The target is a nitrate/nitrite response regulator protein from Micrococcales.

Target sequence: MRAVAGGDAVLAPRVARFVVAHVASSRVGEETVGARHALAQLTDRERDIAGLVAEGLSNADIAQRVYVSEATVKTHLGRVMTKLGLANRVQVALLVERAR

Starting antibody Fv, numbered sequentially along each chain: VH: QVQLQQSDAELVKPGASVKISCKASGYDLTDKSIHWVKQKPEQGLEWIGYIRAKYDITKYNEKFKGKATLTADKSSSTAYMQLNSLTSEDSAVYFCKMGDNEYWGQGTTLTVSS VL: DIVMTQSQKFMSTSLGNRVSVTCKASQNVIAELAWFQQKPGQSPKTLIYSASKRASGVPDRFTGSGSGTDFTLTINNVQSEDLAEYFCQQSFDNPLTFGGGTKLEIK

Co-folded model of the target and the binder:
Amino acid sequence: MRAVAGGDAVLAPRVARFVVAHVASSRVGEETVGARHALAQLTDRERDIAGLVAEGLSNADIAQRVYVSEATVKTHLGRVMTKLGLANRVQVALLVERAR
Amino acid sequence: QVQLQQSDAELVKPGASVKISCKASGYDLTDKSIHWVKQKPEQGLEWIGYIRAKYDITKYNEKFKGKATLTADKSSSTAYMQLNSLTSEDSAVYFCKMGDNEYWGQGTTLTVSS
Amino acid sequence: DIVMTQSQKFMSTSLGNRVSVTCKASQNVIAELAWFQQKPGQSPKTLIYSASKRASGVPDRFTGSGSGTDFTLTINNVQSEDLAEYFCQQSFDNPLTFGGGTKLEIK
């Protein structure tokens, strides 16, 4: 259930966690290894930002947390999505949760 | 207080391997990164790679693939870098540093002597 | 790889002067640039991150400016303890890369 289509300002970690837990329990070893492999493509900064997206922080909140501009966060998140072939930040959060 | 304490200087022969340690105190390695940097005299700094101990995520500078292997032990909060097939070109000071707060270890001098 | 160029390898100045250390990236690194100070026999110390933000405990006389490809570290009112080598580093893309360094000498 990837039902967070309407909320683009704040990722809801509880919804992402529920979806990932349901899927992961049926394919834990295979999908977890794949998710971790995908995350290894990221720079350290990109990995930090992806993790904070999975915690449900807005771009403004992430920018404060990692001491950069919001524009910088958007640039890195765009690169994360491109490198991983993901369409939106909800998919980023789901991938990060799958790697748990 | 956050500290990175590196192992003592090493004097080794060509062809050998060495394992340099970087023990973190006040810094939980579970979902944090340690970066490794090489410095030769009269030269700049070179990034070797990083490790995040959680899920054993590593990334290497292509120049150091096959030369360096990064590992970590979460229970002892220690990151390690192993350097293989040592030559005189590997003689340098090696630093560990934190990825998220800019603290550096004190450096470990490696001398590869023929 | 993103090449970071510090065109001046050596700079010489007098106490109280203002100096500027320059760093040029071969590609746009936005503001993902740090400046480090390394005194003889010591490990590097972070001065500036995110191109212009001063790290904790760094005196006001150190300022960073620039974005994109052209960056400057300015040291106002140079003090004797500023005798050091200064490096820039980009953290925008792997591999992370450093400038070649600029040694500041004080007459």

All structures and effects described here are computed predictions, and none has been verified by experiment.

Step 1 makes VL I30K, F92L and D93Y in the starting design, the first template. VL Ile30 rests on target Thr72 and Thr75, VL Phe92 lies against target Thr75, His76 and Arg79, and VL Asp93 forms salt bridges with target Arg79 and Lys83. Here is the call: predicted binding is sharply down. No reliable pose emerges. Removing an acid from a basic patch is a plausible cause, though the mutations cannot be separated.

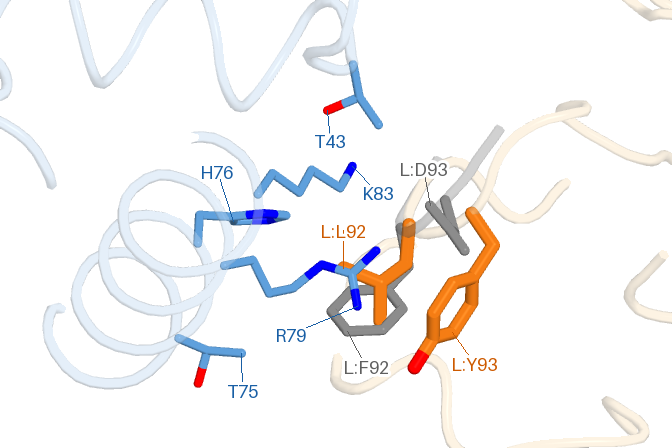
VL F92L and D93Y overlaid on the template's pose near target His76, Arg79 and Lys83, with old side chains gray, new ones orange and target residues blue. Only one of the repeated predictions is pictured each time, with dashes for its possible hydrogen bonds; only those that persist from model to model count as bonds in the text.

Step 2, VL F92Y and D93S, changes the same ring on target His76 and the same partner of target Arg79 and Lys83. The pair is evaluated for its effect on binding, and the prediction is strongly unfavorable. The Fv cannot be placed with confidence. Since tyrosine preserves the ring, suspicion falls on the lost charge, although the added hydroxyl may also matter.

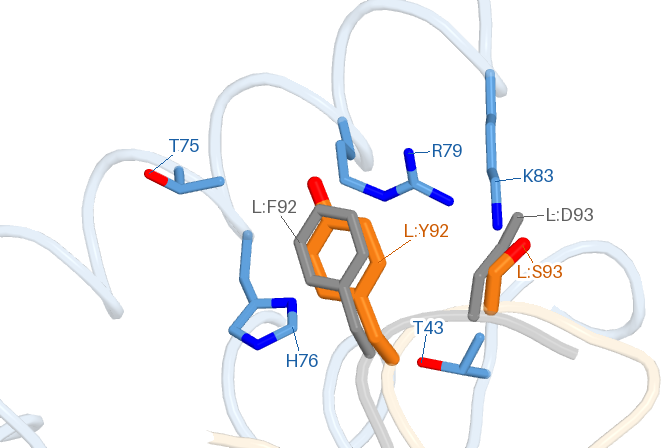
VL F92Y and D93S beside target Thr75, His76, Arg79 and Lys83.

Step 3 combines VL I30Q, E32K and Y49H. VL Ile30 touches target Thr72 and Thr75, VL Glu32 pairs with target Arg45 and hydrogen-bonds to target His76, and the framework residue VL Tyr49 leans on target Tyr67. With these mutations, predicted affinity falls steeply. The pose is uncertain, but lysine in place of glutamate would probably repel target Arg45.

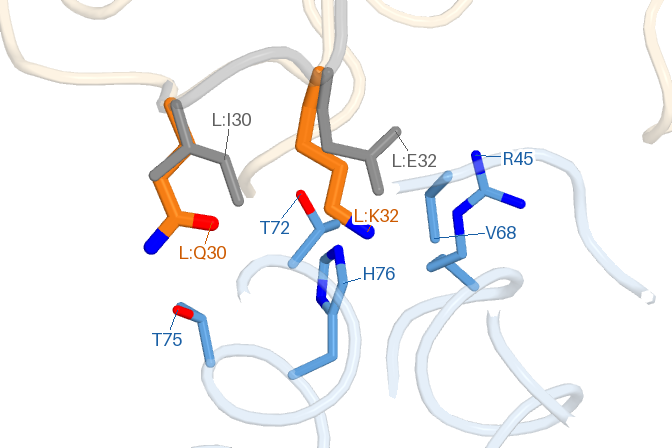
VL E32K and I30Q overlaid on the template's pose near target Arg45, Thr72, Thr75 and His76.

Step 4 makes VH Y50G, VH Y55H and VL F92W. VH Tyr50 hydrogen-bonds to the target's Leu42 backbone and covers its Thr43 and Asp44. VH Tyr55 touches target Arg36, Ala99 and Arg100, and VL Phe92 touches target Thr75, His76 and Arg79. Here is the call: predicted binding is up, and this becomes the template. VH His55 hydrogen-bonds to target Arg36, and VL Trp92 keeps the old ring's partners. VH Gly50 makes no lasting contact, but VH Lys59 now reaches target Asp44 and the Leu42 backbone, perhaps using the vacated space. No single mutation can be credited.

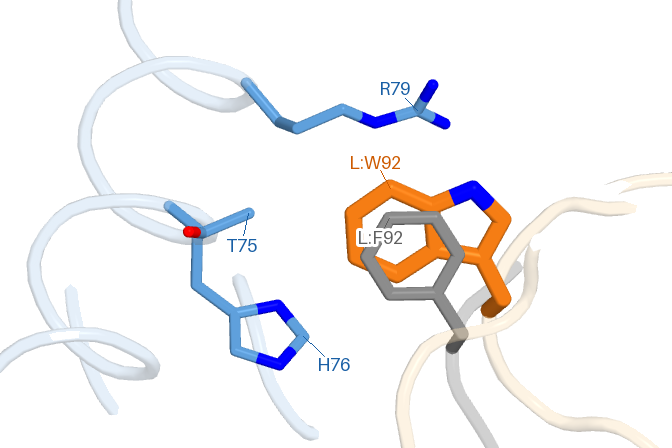
VL F92W against target Thr75, His76 and Arg79.

Step 5, VL E32L and K53V, replaces the glutamate that holds target Arg45 and His76 and the lysine that hydrogen-bonds to the target's Tyr67 backbone. Evaluated for binding, the pair draws a strongly unfavorable prediction. No dependable pose is found. Aliphatic side chains cannot make these polar bonds, which likely explains the loss.

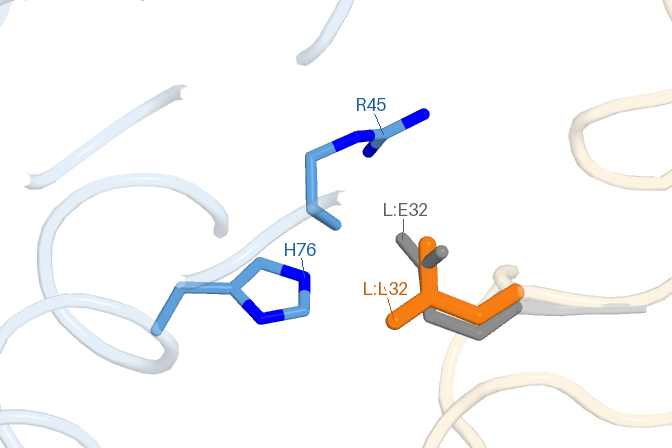
VL E32L overlaid on the template's pose beside target Arg45 and His76.

Step 6 makes VL S50N and K53S, where the serine hydrogen-bonds to target Arg45 and the lysine contacts target Tyr67. With the binder so modified, its predicted affinity holds steady, and the template stays. VL Asn50 keeps the hydrogen bond, while VL Ser53 has no stable partner. The lysine's contact thus seems dispensable, pointing to VL Glu32 as the greater loss in step 5.

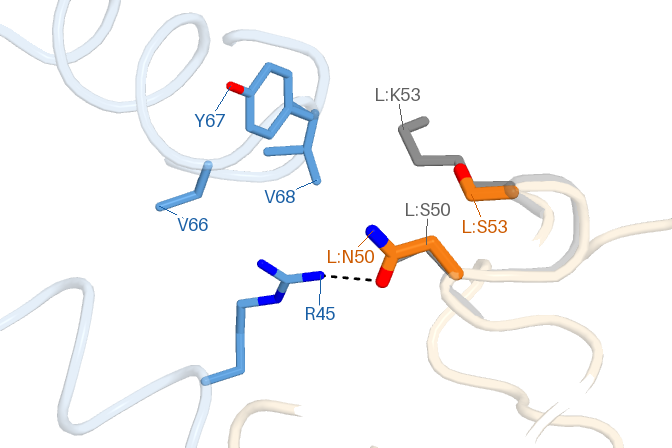
VL S50N and K53S near target Arg45 and Tyr67.

Step 7 makes VL I30Q, E32Y and W92E. All the old residues touch target His76, with VL Glu32 also bridging to target Arg45 and VL Trp92 covering target Thr75 and Arg79. Here is the call: computed binding is far down. The pose is unresolved. An acid near target Arg79 apparently cannot make up for losing both the ring and the original salt bridge.

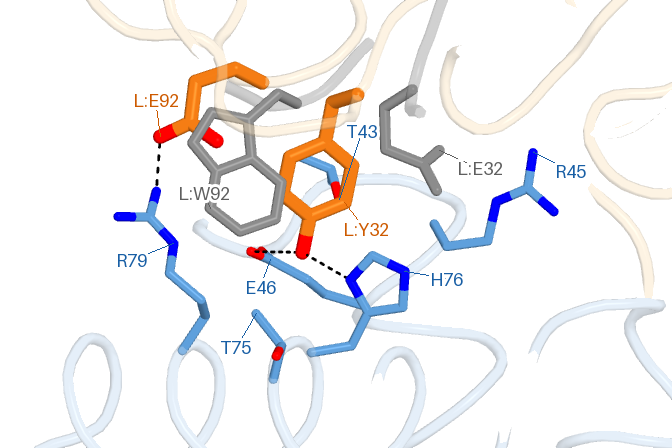
VL E32Y and W92E among target Arg45, Glu46, His76 and Arg79.

Step 8 pairs VH I57L with VL S50R. VH Ile57 sits on target Arg36 and Ala40, and VL Ser50 hydrogen-bonds to target Arg45. The effect on binding is modelled, and the call is strongly unfavorable. Without a trustworthy pose, the cause stays open: leucine may fit less well than a beta-branched residue, or the added positive charge may be unwelcome in this combination.

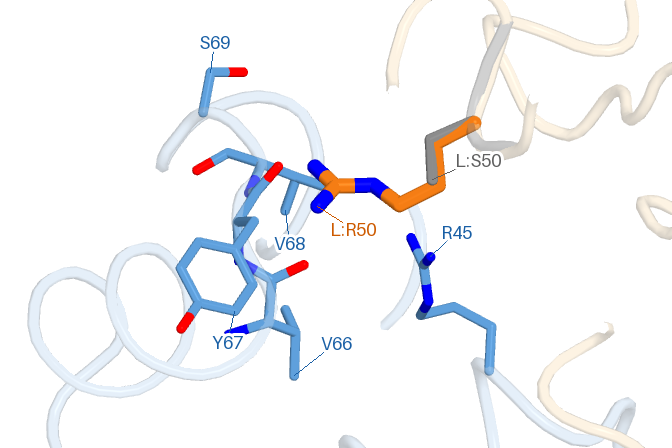
VL S50R overlaid on the template's pose near target Arg45, Val66 and Tyr67.

Step 9 makes VH H55Y, VH I57T and VL W92F. VH His55 hydrogen-bonds to target Arg36, VH Ile57 touches target Arg36 and Ala40, and VL Trp92 covers target Thr75, His76 and Arg79. Through these mutations predicted affinity rises, giving a new template. VH Tyr55 rests on target Arg36 and hydrogen-bonds to target Arg47, while VH Thr57 keeps the isoleucine's partners. VL Phe92 lies on target His76 and Arg79, bonding to the latter through its own backbone. Threonine may suit this partly polar site, but the two reversions could contribute as well.

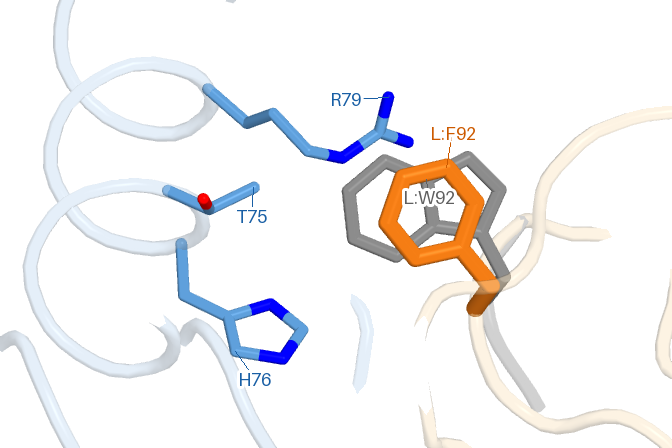
VL W92F against target Thr75, His76 and Arg79.

Step 10, VH T57Y with VL I30L, changes the threonine on target Arg36 and Ala40 and the isoleucine on target Thr75 and His76. Here is the call: expected binding is down. VH Tyr57 trades target Arg36 for Leu39, and VL Leu30 loses target His76. Either site may prefer a compact, beta-branched shape.

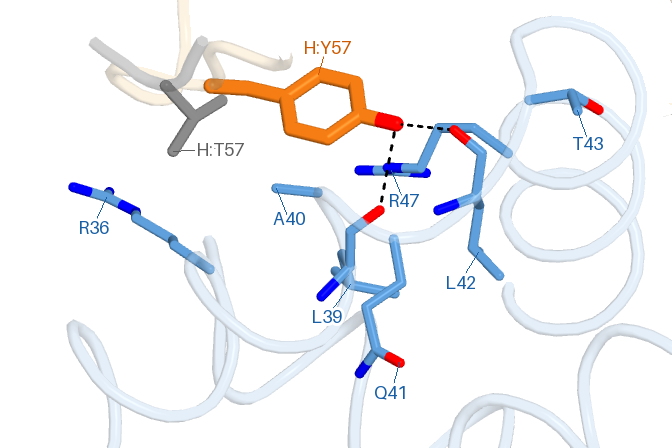
VH T57Y near target Arg36, Leu39 and Ala40.

Step 11 makes VH Y55E, VL E32Y and VL K53M. The old residues contact, respectively, target Arg36 and Arg47, target Arg45 and His76, and target Tyr67. The set is evaluated for binding, and the prediction is strongly unfavorable. No convincing pose results. Loss of VL Glu32 is again a likely contributor, and removing the VH ring may add to it.

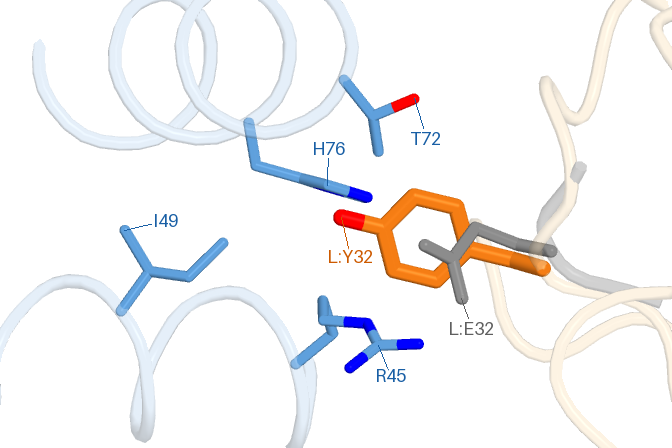
VL E32Y overlaid on the template's pose near target Arg45, Thr72 and His76.

Step 12 makes VH Y55F, VL S50R and VL S91D. VH Tyr55 contacts target Arg36 and Arg47, VL Ser50 bonds to target Arg45, and VL Ser91 grazes target Thr43. So modified, the binder holds steady in predicted affinity, and the template is kept. VH Phe55 lies against both of the tyrosine's partners, suggesting that the hydroxyl is optional. VL Arg50 comes close to the like charge of target Arg45 but hydrogen-bonds to the target's Val66 backbone. VL Asp91 still only grazes the target, though its charge may offset the arginine's, a compensation absent from step 8.

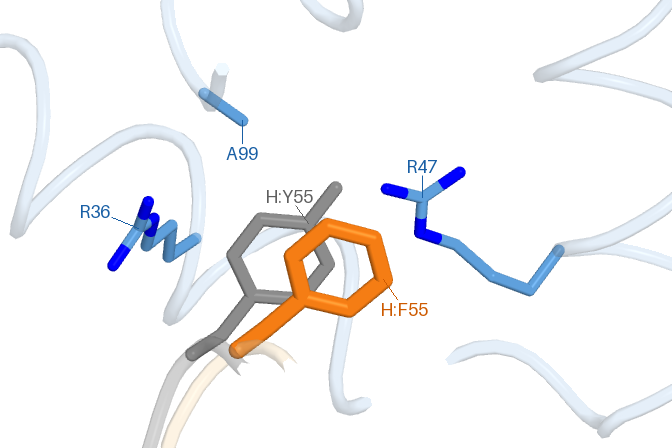
VH Y55F beside target Arg36, Arg47 and Ala99.

Step 13 makes VH Y55R, VH G99K and VL S91A. The tyrosine contacts target Arg36 and Arg47, while the glycine and serine just brush target Asp44 and Thr43, respectively. Here is the call: predicted binding is sharply down. The Fv adopts a different pose, with VH Arg55 near target Arg65, VH Lys99 on target Tyr67 and the VL Ala91 backbone bonded to target Arg45. Repulsion from target Arg36 and Arg47 may disfavor the earlier arrangement.

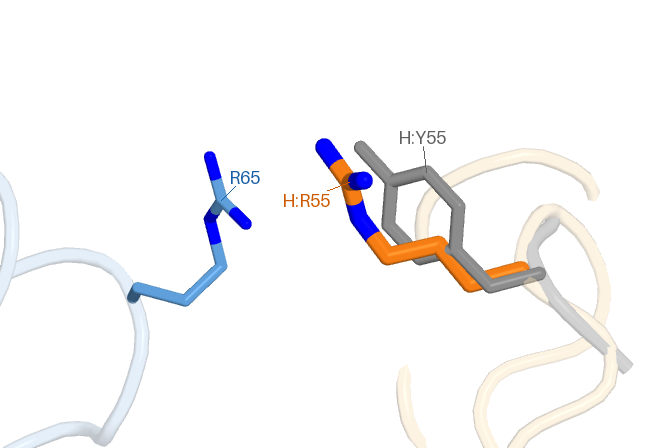
VH Y55R near target Arg65, with the template overlaid on the variant's pose.

Step 14 makes VH D100W, VL E32D and VL S50E. VH Asp100 sits near the like charge of target Asp48, VL Glu32 holds target Arg45 and His76, and VL Ser50 bonds to that same arginine. The effect on binding is computed, and the call is strongly unfavorable. VH Trp100 scarcely reaches target Asp44. VL Asp32 keeps the hydrogen bond to target His76, but the salt bridge passes to VL Glu50. The shorter acid also loses the glutamate's packing, which may be part of the cost.

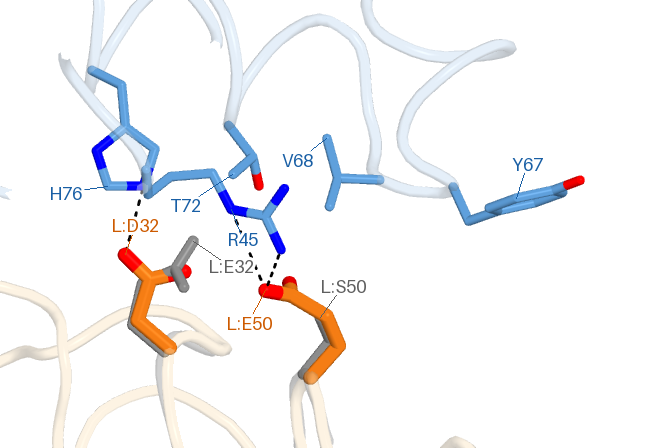
VL E32D and S50E around target Arg45, Tyr67 and His76.

Step 15 makes VH S33K, VL I30T and VL E32D. VH Ser33 hydrogen-bonds to target Asp44, VL Ile30 touches target Thr75 and His76, and VL Glu32 holds target Arg45 and His76. With these mutations, modelled affinity falls steeply. VH Lys33 pairs with target Asp48, while VH Lys59 loses its bridge to target Asp44, and VL Thr30 touches target Thr72 instead. VL Asp32 keeps both polar bonds this time but again lacks the packing. Its length and the disturbance around target Asp44 are both plausible causes.

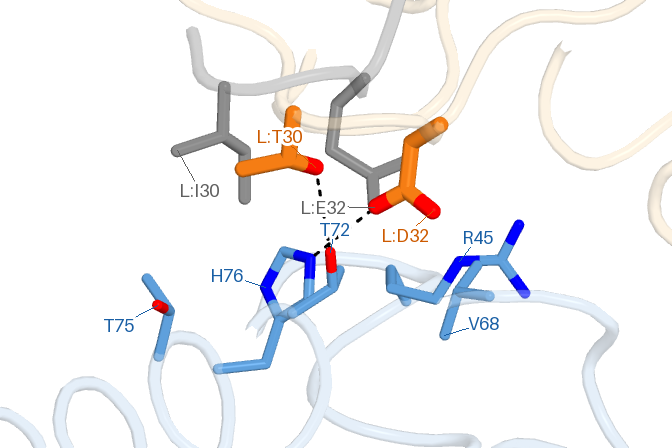
VL E32D and I30T near target Arg45, Thr72, Thr75 and His76.

Step 16 makes VH G50Y and R52D. VH Gly50 has no regular partner, and VH Arg52 bridges to target Asp44 but lies near the positive target Arg47. Here is the call: predicted binding is up, and the variant becomes the template. VH Asp52 forms a salt bridge with target Arg47. VH Tyr50 lies against that arginine and hydrogen-bonds to it and to the target's Ala40 backbone. VH Tyr55 gives up its hydrogen bond to target Arg47 and settles onto target Leu39 and Val96. Turning repulsion into attraction probably helps, though the tyrosine's share is not isolated.

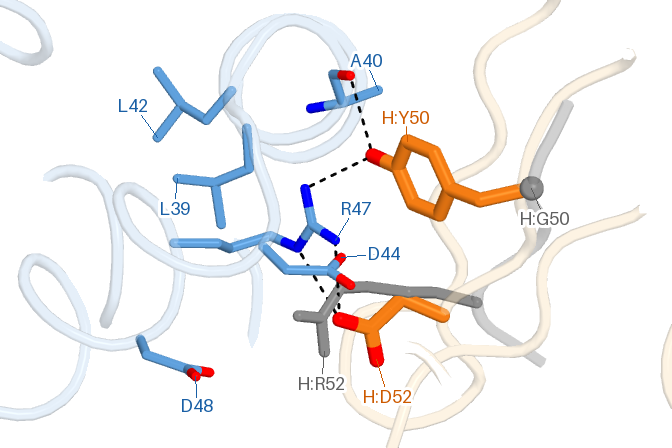
VH R52D and G50Y among target Ala40, Asp44, Arg47 and Asp48.

The design from step 16 is the best overall and is predicted to bind far better than the start. After the reversions, it differs from the start only by VH R52D and I57T.

Final sequence: VH: QVQLQQSDAELVKPGASVKISCKASGYDLTDKSIHWVKQKPEQGLEWIGYIDAKYDTTKYNEKFKGKATLTADKSSSTAYMQLNSLTSEDSAVYFCKMGDNEYWGQGTTLTVSS VL: DIVMTQSQKFMSTSLGNRVSVTCKASQNVIAELAWFQQKPGQSPKTLIYSASKRASGVPDRFTGSGSGTDFTLTINNVQSEDLAEYFCQQSFDNPLTFGGGTKLEIK

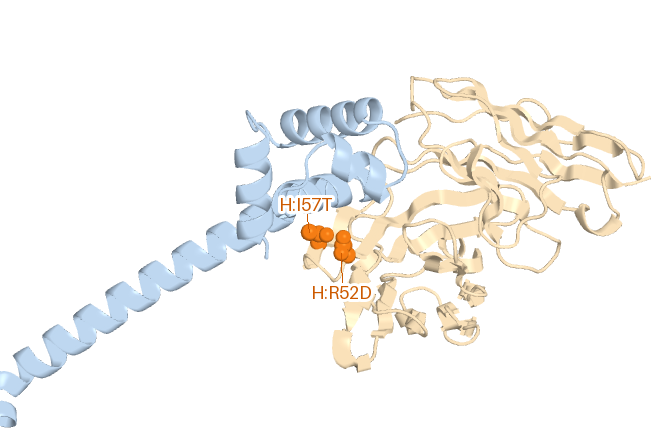
The whole final complex, with the target pale blue, the binder pale orange and the side chains of VH R52D and I57T as orange spheres.

The predictions favor a binder that meets this target's basic residues with acids and nearby rings. In VH, Asp52 and Asp56 pair with target Arg47 and Arg36, respectively, supported by aromatic residues at VH 50 and 55 and a compact threonine at VH 57. Target Asp44 takes hydrogen bonds from VH Ser33 and His35. In VL, the favored set is a full-length glutamate at 32 for target Arg45 and His76, phenylalanine or tryptophan at 92 for target His76 and Arg79, and aspartate at 93 for target Arg79 and Lys83. VL 50 and 53 appear to tolerate small polar substitutes.

The predictions argue against replacing or even shortening VL Glu32, removing the charge of VL Asp93, putting a large ring at VH 57, or placing positive side chains beside target Arg47. Every variant that replaces VL Ile30 also fares worse. Because the mutations all come in groups, each of these single-position preferences remains an inference.